Side-chain swaps in a minibinder against glycine cleavage system H protein

The target is the glycine cleavage system H protein from Actinomycetes, the lipoyl-bearing carrier of the machinery that breaks down glycine. The site considered here combines strands bearing hydrophobic and acidic side chains, an adjoining polar loop, a short acidic helical stretch and the amino terminus.

Target sequence, which may represent one domain: MVRAALSDPVRAGPAHPGRRRGPGPRPRGDHRTVRATLPSVIPEDLRYTEAHEWVRELGDGVVRVGITDYAQQQLGDVVFVQLPAVGDSFAAGDALGEVESTKSVSDIYAPVPGEVIAVNDALEGSPELINSAAYDSGWMIDLRLAEGASALLDGLLDAAAYQQLTEGS

Starting binder, with 71 residues and three helices: PSPSERARDERHKTEILRMFAELEYLIEEEGKEVGEEVLEKLMKRLEKFLEKPTPKIFKILKKMIEKLKNN

Predicted structure:
């Protein structure tokens, strides 16, 4: 263990809130600017999971997977993404990676069974692409669907159903 | 590793440890909020890096710490 190089881990107890030019208690007026009040974008041509992954069909039994605009809003600023290796295979619902924000860590789940044939290498150096371009440059993996698994795409949520899911959160 | 690679690695270790100490200061003295699991995973990656430093992991750690300091 090399943890003894510097100081011990952060001490017990929460960080000292409001210490910097913090406002002190100002509960009224300006709290309405939190990101949770912003509408999220839900493209009509994608499929979605209840775990906030999107799925785009690329043709030839290949799908592209990422996390939704809603999910990135809930996570906040993404600082790291752990993705699988090309050649890894997953069953639907398997954890295949994770997204780390400044506040939390969330798993990414496989929406359908398949084999990873591509990963978005840009996310290693630019994880913030998930925040700025969740459905475009922020894509995460491409899966080659298991034989016969394309019918499982019909079981995923369409945009209207996914919108209802995010409204009940 | 070559002598120049070892010197680079030592500079990278020194820089990362300084940046992490600065982050710790912000958390402890300035009240910066960082998720507990996020900090735990960062510390594990730091430990691994110190054992086997590479320029690739150095760049990743540097970017992670910078984002946490500026969130």
């Amino acid at each position: 263990m090399v943890r003894a190089a510097l100081s011990d881990p952060v001490r017990a107890g929460p960080a000292h809130p409001g210490r910097r030019r913090g406002p002190g208690p100002r509960p009224r007026g300006d709290h309405r600017t939190v990101r949770a009040t912003l509408p999220s974008v839900i493209p009509e041509d994608l499929r979605y999971t209840e775990a906030h992954e999107w799925v785009r069909e690329l043709g030839d039994g290949v799908v592209r997977v990422g996390i939704t605009d809603y999910a990135q809003q809930q996570l906040g600023d993404v600082v790291f993404v752990q993705l699988p290796a090309v050649g890894d295979s997953f069953a639907a619902g398997d954890a295949l990676g994770e997204v780390e924000s400044t506040k939390s860590v969330s798993d990414i789940y496989a929406p359908v069974p398949g084999e990873v044939i591509a990963v978005n290498d840009a996310l290693e150096g630019s994880p913030e692409l998930i925040n700025s371009a969740a459905y475009d440059s922020g894509w995460m993996i491409d899966l080659r669907l298991a034989e016969g698994a394309s019918a499982l795409l019909d079981g995923l949520l369409d945009a209207a159903a996914y919108q209802q899911l995010t409204e009940g959160s | 590793p070559s002598p120049s690679e070892r010197a680079r690695d030592e500079r990278h270790k020194t820089e990362i440890l300084r940046m992490f100490a600065e982050l710790e200061y912000l958390i402890e003295e300035e009240g910066k909020e960082v998720g507990e699991e996020v900090l735990e995973k960062l510390m594990k990656r730091l430990e691994k890096f110190l054992e086997k430093p590479t320029p690739k992991i150095f760049k990743i750690l540097k970017k992670m710490i910078e984002k946490l300091k500026n969130n």

All structures and changes in binding described here come from computational prediction, and none from laboratory measurement. Each round makes one swap in the incumbent, the best binder so far, and compares the variant with it.

1. E37D shortens a glutamate in binder helix 2 that rests against target V105. Predicted affinity decreases, and the starting design remains the incumbent. The variant cannot be placed reliably on the target, so its contacts are unknown. Since aspartate keeps the charge, the loss probably reflects the missing methylene, through either shorter reach toward V105 or a weaker tendency to form a helix.

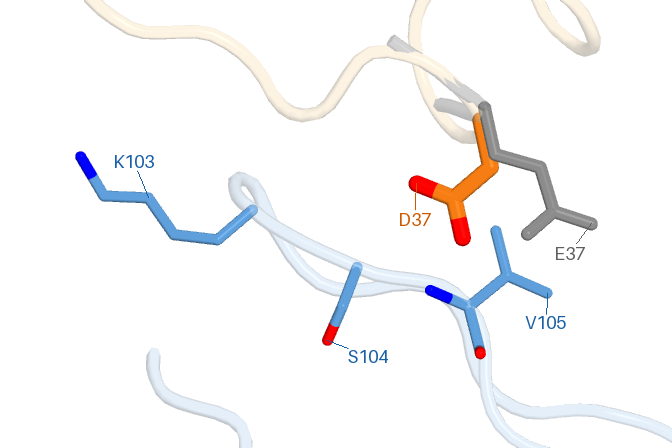
The E37D swap near target K103, S104 and V105, with the old side chain in gray, the new one in orange and target residues in blue. In every panel, a dashed line is a polar contact in that particular model; the discussion ignores those that don't recur across predictions.

2. R45K replaces a helix 2 arginine that lies against target F80 and forms a salt bridge with target E100. The result is a large decrease in predicted affinity, and R45 stays. No dependable binding geometry emerges. Positive charge alone appears insufficient: the flat guanidinium group can cover an aromatic ring while hydrogen bonding to a carboxylate, a combination that lysine reproduces poorly.

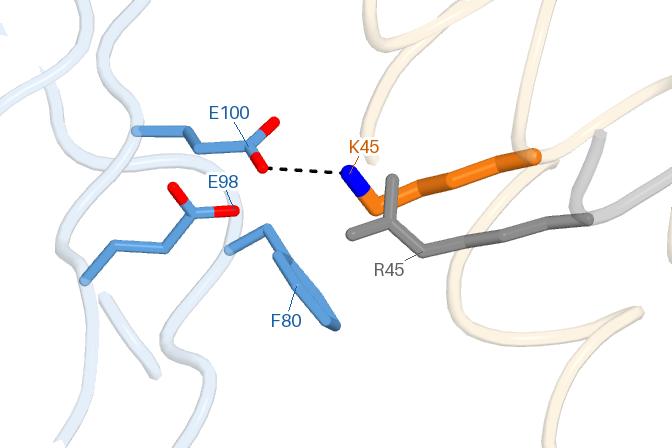
Binder swap R45K with target F80, E98 and E100.

3. M64F puts an aromatic ring in helix 3, where methionine touches target F80. Predicted affinity decreases, so methionine is retained. The variant's placement is uncertain, but a plausible reading is that a flexible chain fits the space beside F80 better than a rigid ring does.

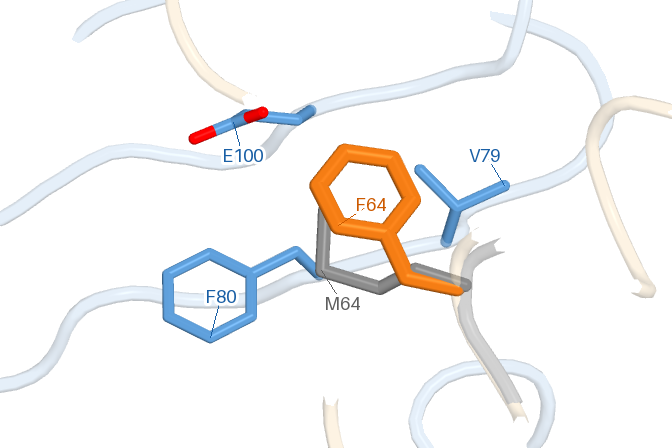
M64F beside target V79, F80 and E100.

4. V38Q exchanges a helix 2 valine, seated against target S104, for a longer polar residue. Predicted affinity decreases sharply, and the swap is dropped. With no well-defined complex to inspect, one can only infer that glutamine is too long or too polar for this close approach to the target loop.

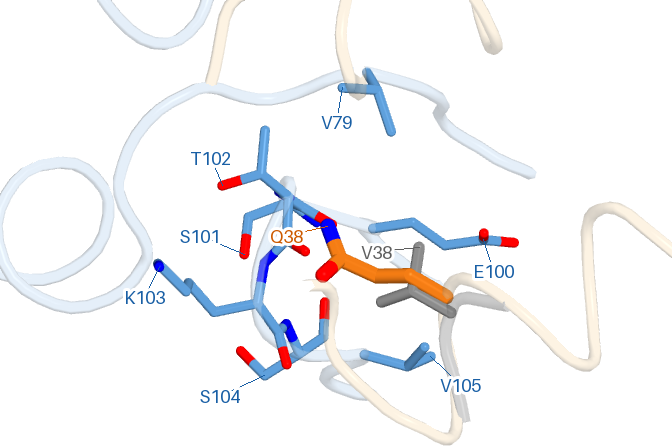
V38Q with target V79 and the stretch from E100 to V105.

5. G35D adds a side chain to a binder loop glycine whose backbone hydrogen bonds to that of target T102. A steep decrease in predicted affinity follows, and glycine stays. The variant has no trustworthy bound position. Glycine permits unusual backbone angles and lets two main chains draw close, and aspartate may interfere with either property.

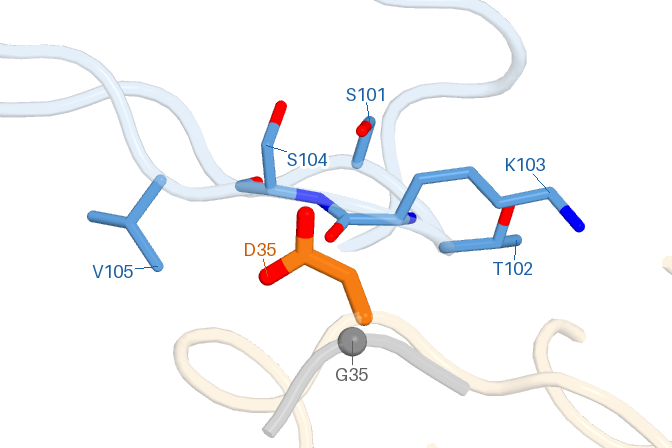
G35D alongside target residues S101 to V105.

6. M43E places a negative charge in helix 2, at a methionine with no consistent target contact. Predicted affinity increases, and this variant becomes the incumbent. The binder shifts on the target, and E43 only grazes target V2. So light a contact does not explain the gain, although attraction to the nearby target R3 could contribute.

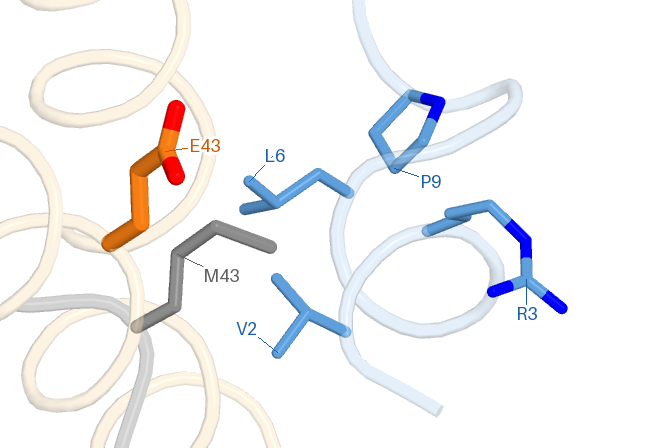
M43E near target V2, R3, L6 and P9.

7. E47L substitutes leucine for a helix 2 glutamate that touches target V2. Predicted affinity is essentially unchanged, and the incumbent keeps E47. Leucine contacts both M1 and V2 of the target, while binder N71 gains a hydrogen bond to target T102. These additions bring no clear benefit, perhaps in part because a chain terminus is too mobile to offer firm packing.

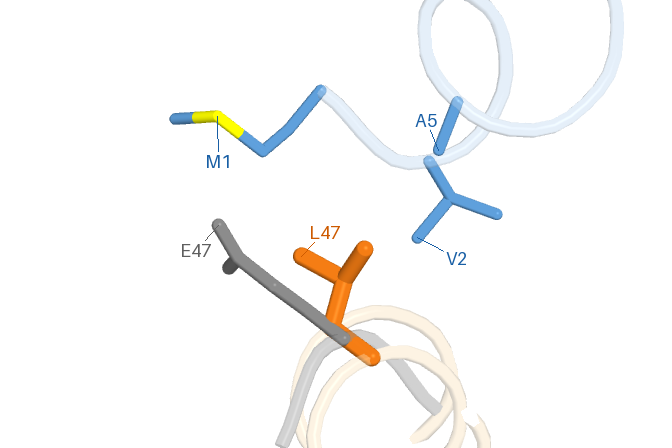
E47L with target M1, V2 and A5.

8. K41G removes a helix 2 side chain that pairs with target E98 and leans on target V105. Predicted affinity decreases greatly, so K41 is kept. No reliable arrangement of the partners is found. Glycine supplies neither lysine's charged tip nor its hydrocarbon stem, and it may also loosen the helix; the swap cannot separate these effects.

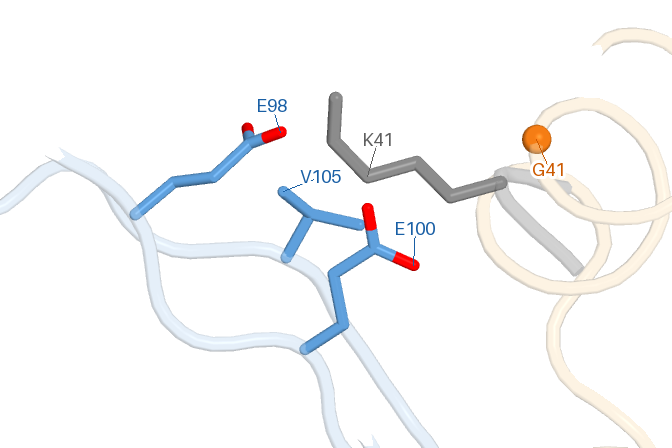
K41G opposite target E98, E100 and V105.

9. V38L enlarges the binder valine next to target S104 by one carbon while keeping it nonpolar. There is a large decrease in predicted affinity, and valine stays. The bound geometry is again unresolved. Taken with V38Q, this suggests that polarity is not the whole problem and that the position has little room for a longer side chain.

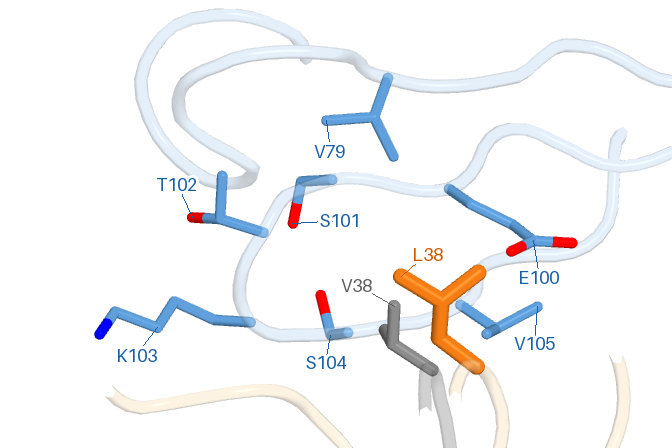
V38L with target V79 and residues E100 to V105.

10. K56R changes the basic group of a helix 3 residue that forms a salt bridge with target E124. Predicted affinity increases, and R56 joins E43 in the incumbent. The bridge to E124 persists. Arginine's longer reach and its ability to donate paired hydrogen bonds may give the same ion pair a better geometry.

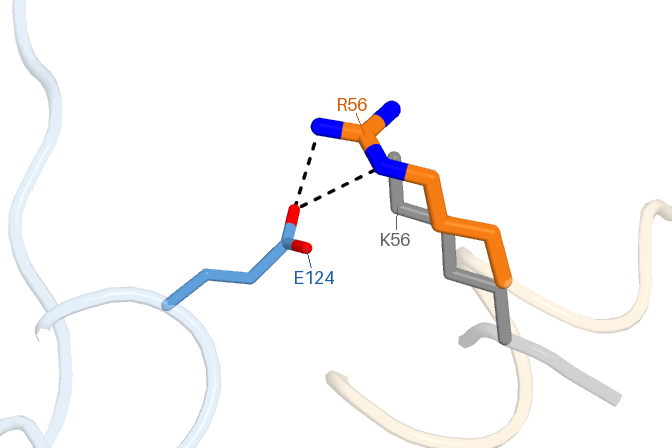
Binder swap K56R and target E124.

11. L46I moves the branch point of a helix 2 side chain that has no stable contact with the target. An increase in predicted affinity carries I46 into the incumbent. Isoleucine makes no stable contact here either, but the binder repositions, bringing its R56 against target E124 and its M64 against target V79. The benefit is probably indirect, perhaps arising from altered packing among the binder's helices.

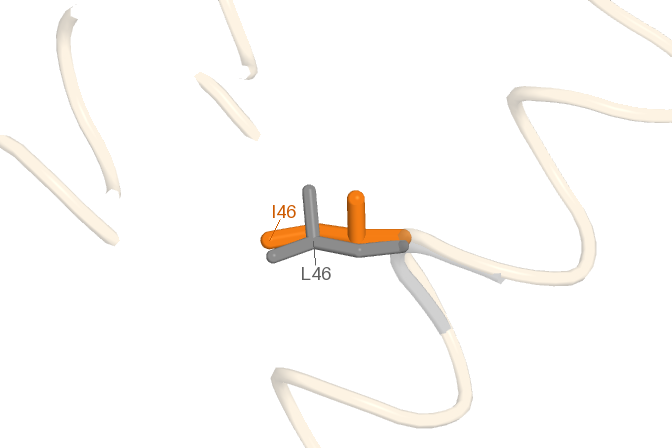
L46I in the binder, with no target residue close enough to be drawn.

12. K67L replaces a helix 3 lysine that touches target V79 and forms a salt bridge with target E128. Predicted affinity decreases markedly, and the incumbent stands. Leucine instead meets target D77 and T102 in a shifted complex. Binder R56 and K63 gain contacts with target F80 and V79, respectively, but binder I60 leaves target E124, M64 leaves target F80, and K63 loses its hydrogen bond to target G125. This rearrangement along helix 3 is the likely cost.

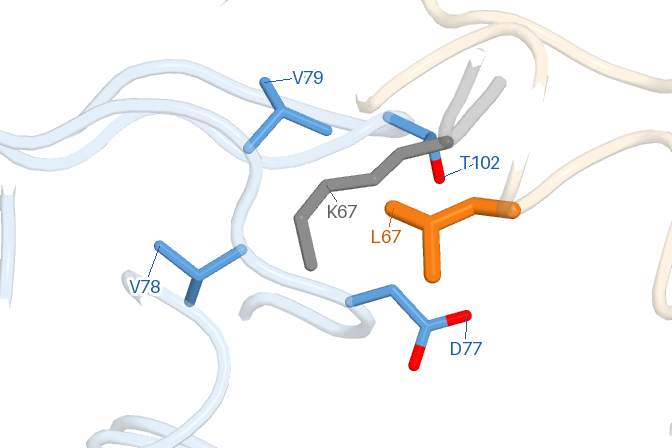
K67L among target D77, V78, V79 and T102.

13. E28Q neutralizes a helix 1 glutamate that lies against target R19. Predicted affinity holds about level, and the swap is not adopted. The binder moves, and Q28 has no persistent partner on the target, which suggests that the contact with R19 contributes little.

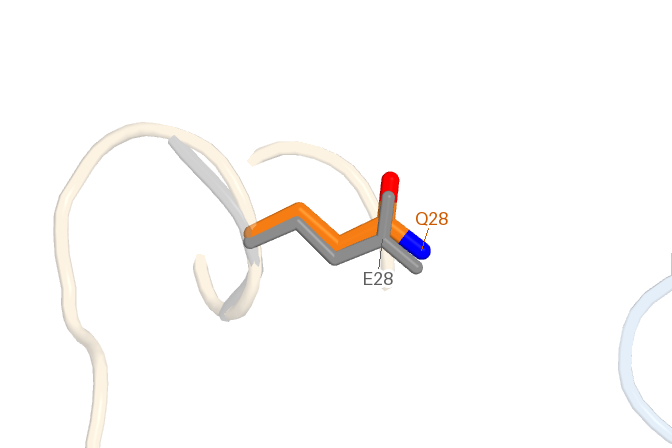
E28Q in the binder, with no target residue near enough to appear.

14. E47V introduces valine at a helix 2 glutamate that, in the present incumbent, has no lasting target contact. Predicted affinity decreases steeply, leaving E47 in place. Valine also lacks a lasting contact, but the binder shifts: its R56 and I60 both lose target E124, and R56 moves onto target F80. New salt bridges, from binder K59 to target E124 and binder R45 to target E98, apparently do not compensate. Since leucine is tolerated in round 7, albeit in an earlier incumbent, valine's poorer fit to a helix is a likelier cause than the loss of charge.

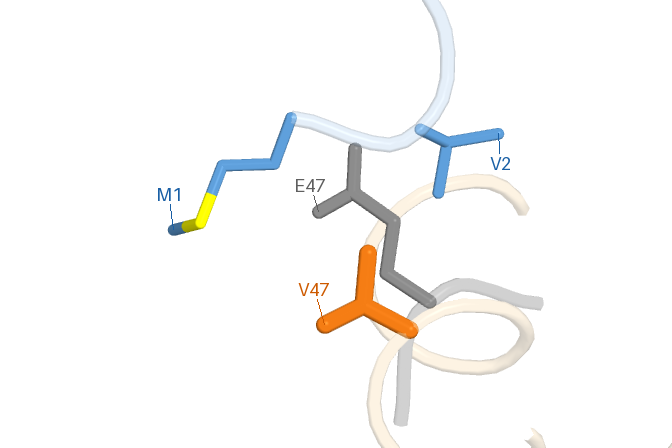
E47V near target M1 and V2.

15. K63N shortens and neutralizes a helix 3 lysine that hydrogen bonds to the backbone of target G125 and pairs with target E128. Little changes in predicted affinity, so K63 stays. Asparagine preserves the hydrogen bond without the salt bridge, and a shift brings binder L68 against target V79. The bridge may be dispensable, or the added packing may offset its loss.

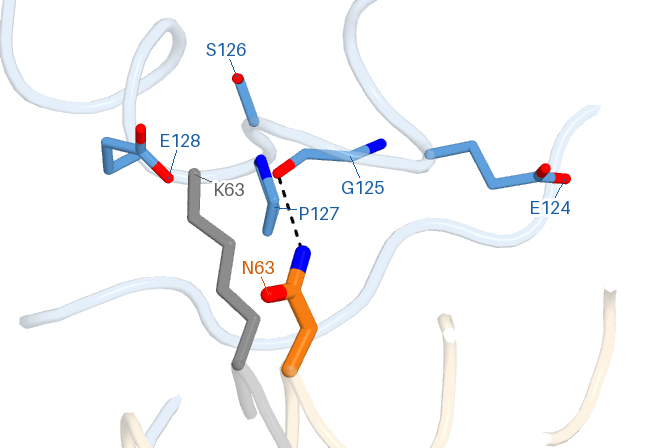
K63N beside target residues E124 to E128.

16. E24D trims a helix 1 glutamate that has no regular partner on the target. Predicted affinity is about the same, and E24 is retained. Although the binder shifts, aspartate finds no regular partner either, consistent with a peripheral position where the length of the acid matters little.

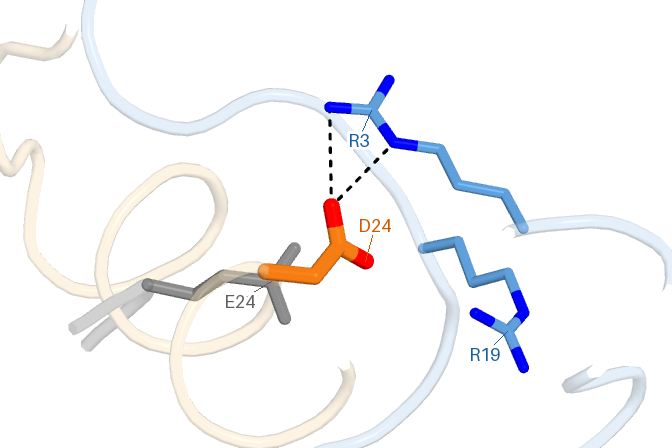
E24D with target R3 and R19.

17. K67T puts a small, branched residue in place of the helix 3 lysine that contacts target V79 and pairs with target E128. Predicted affinity increases, and T67 enters the incumbent. The binder adjusts its position, and threonine keeps the V79 contact while giving up the salt bridge. Leucine also removes that charge, so the contrast with round 12 probably lies in size or polarity: a compact side chain may sit on V79 without drawing its neighbors away from their partners.

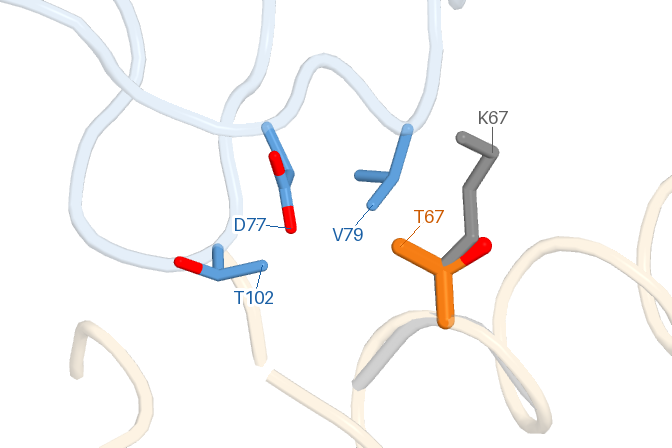
K67T with target D77, V79 and T102.

18. V38S replaces the binder valine against target S104 with a smaller, hydroxyl-bearing residue. The decrease in predicted affinity is large, and valine remains. No convincing bound arrangement results. With glutamine, leucine and serine all disfavored, the position seems to need both the compact shape and the nonpolar bulk of valine.

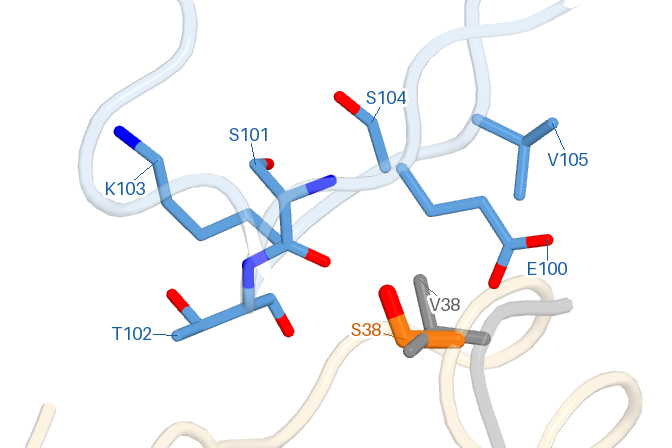
V38S alongside target residues E100 to V105.

The best design overall is the incumbent from round 17, which carries M43E, L46I, K56R and K67T. Its predicted affinity is far higher than that of the starting binder, and its interface is modelled with confidence.

Final binder sequence: PSPSERARDERHKTEILRMFAELEYLIEEEGKEVGEEVLEKLEKRIEKFLEKPTPRIFKILKKMIETLKNN

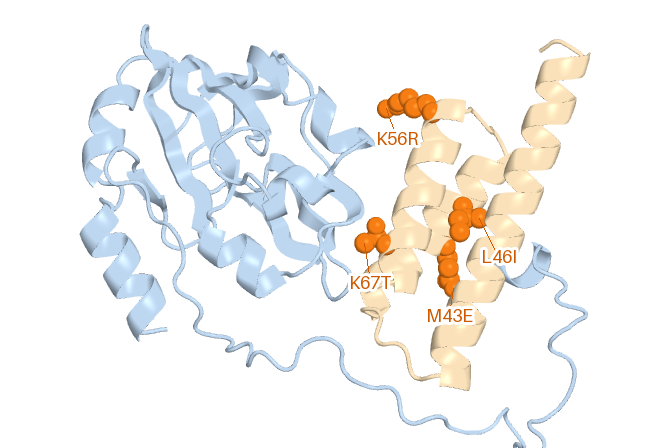
The whole final complex, with the target in pale blue, the binder in pale orange and the side chains that differ from the start as orange spheres.

The predictions favor, first, a close fit to the target segment from T102 to V105. Binder G35 supplies a backbone hydrogen bond to T102, V38 fits against S104, and E37 reaches V105. Beside them, long basic side chains combine packing with charge pairing: binder K41 with target V105 and E98, and binder R45 with target F80 and E100. The changes to avoid here are aspartate at 35 or 37, a longer or smaller residue at 38, loss of the side chain at 41, and lysine at 45.

Along helix 3, the predictions favor aliphatic cover for target V79 and F80, provided by binder I60, M64 and L68 together with a compact threonine at 67. Phenylalanine at 64 and leucine at 67 both lower predicted affinity, so added hydrophobic bulk is no sure benefit. Arginine at 56 is preferred to lysine for pairing with target E124, while position 63 accepts either lysine or asparagine as a hydrogen bond donor to the backbone of target G125.

At the target's amino terminus, the final model places binder L17 and F20 on target L6, binder I46 on target V2, and binder E24 and E43 in salt bridges with target R3. The predictions favor glutamate at 43 and isoleucine at 46, and they tolerate conservative swaps at 24 and 28. They disfavor valine at 47, where even a side chain with no lasting target contact appears able to change how the whole binder sits.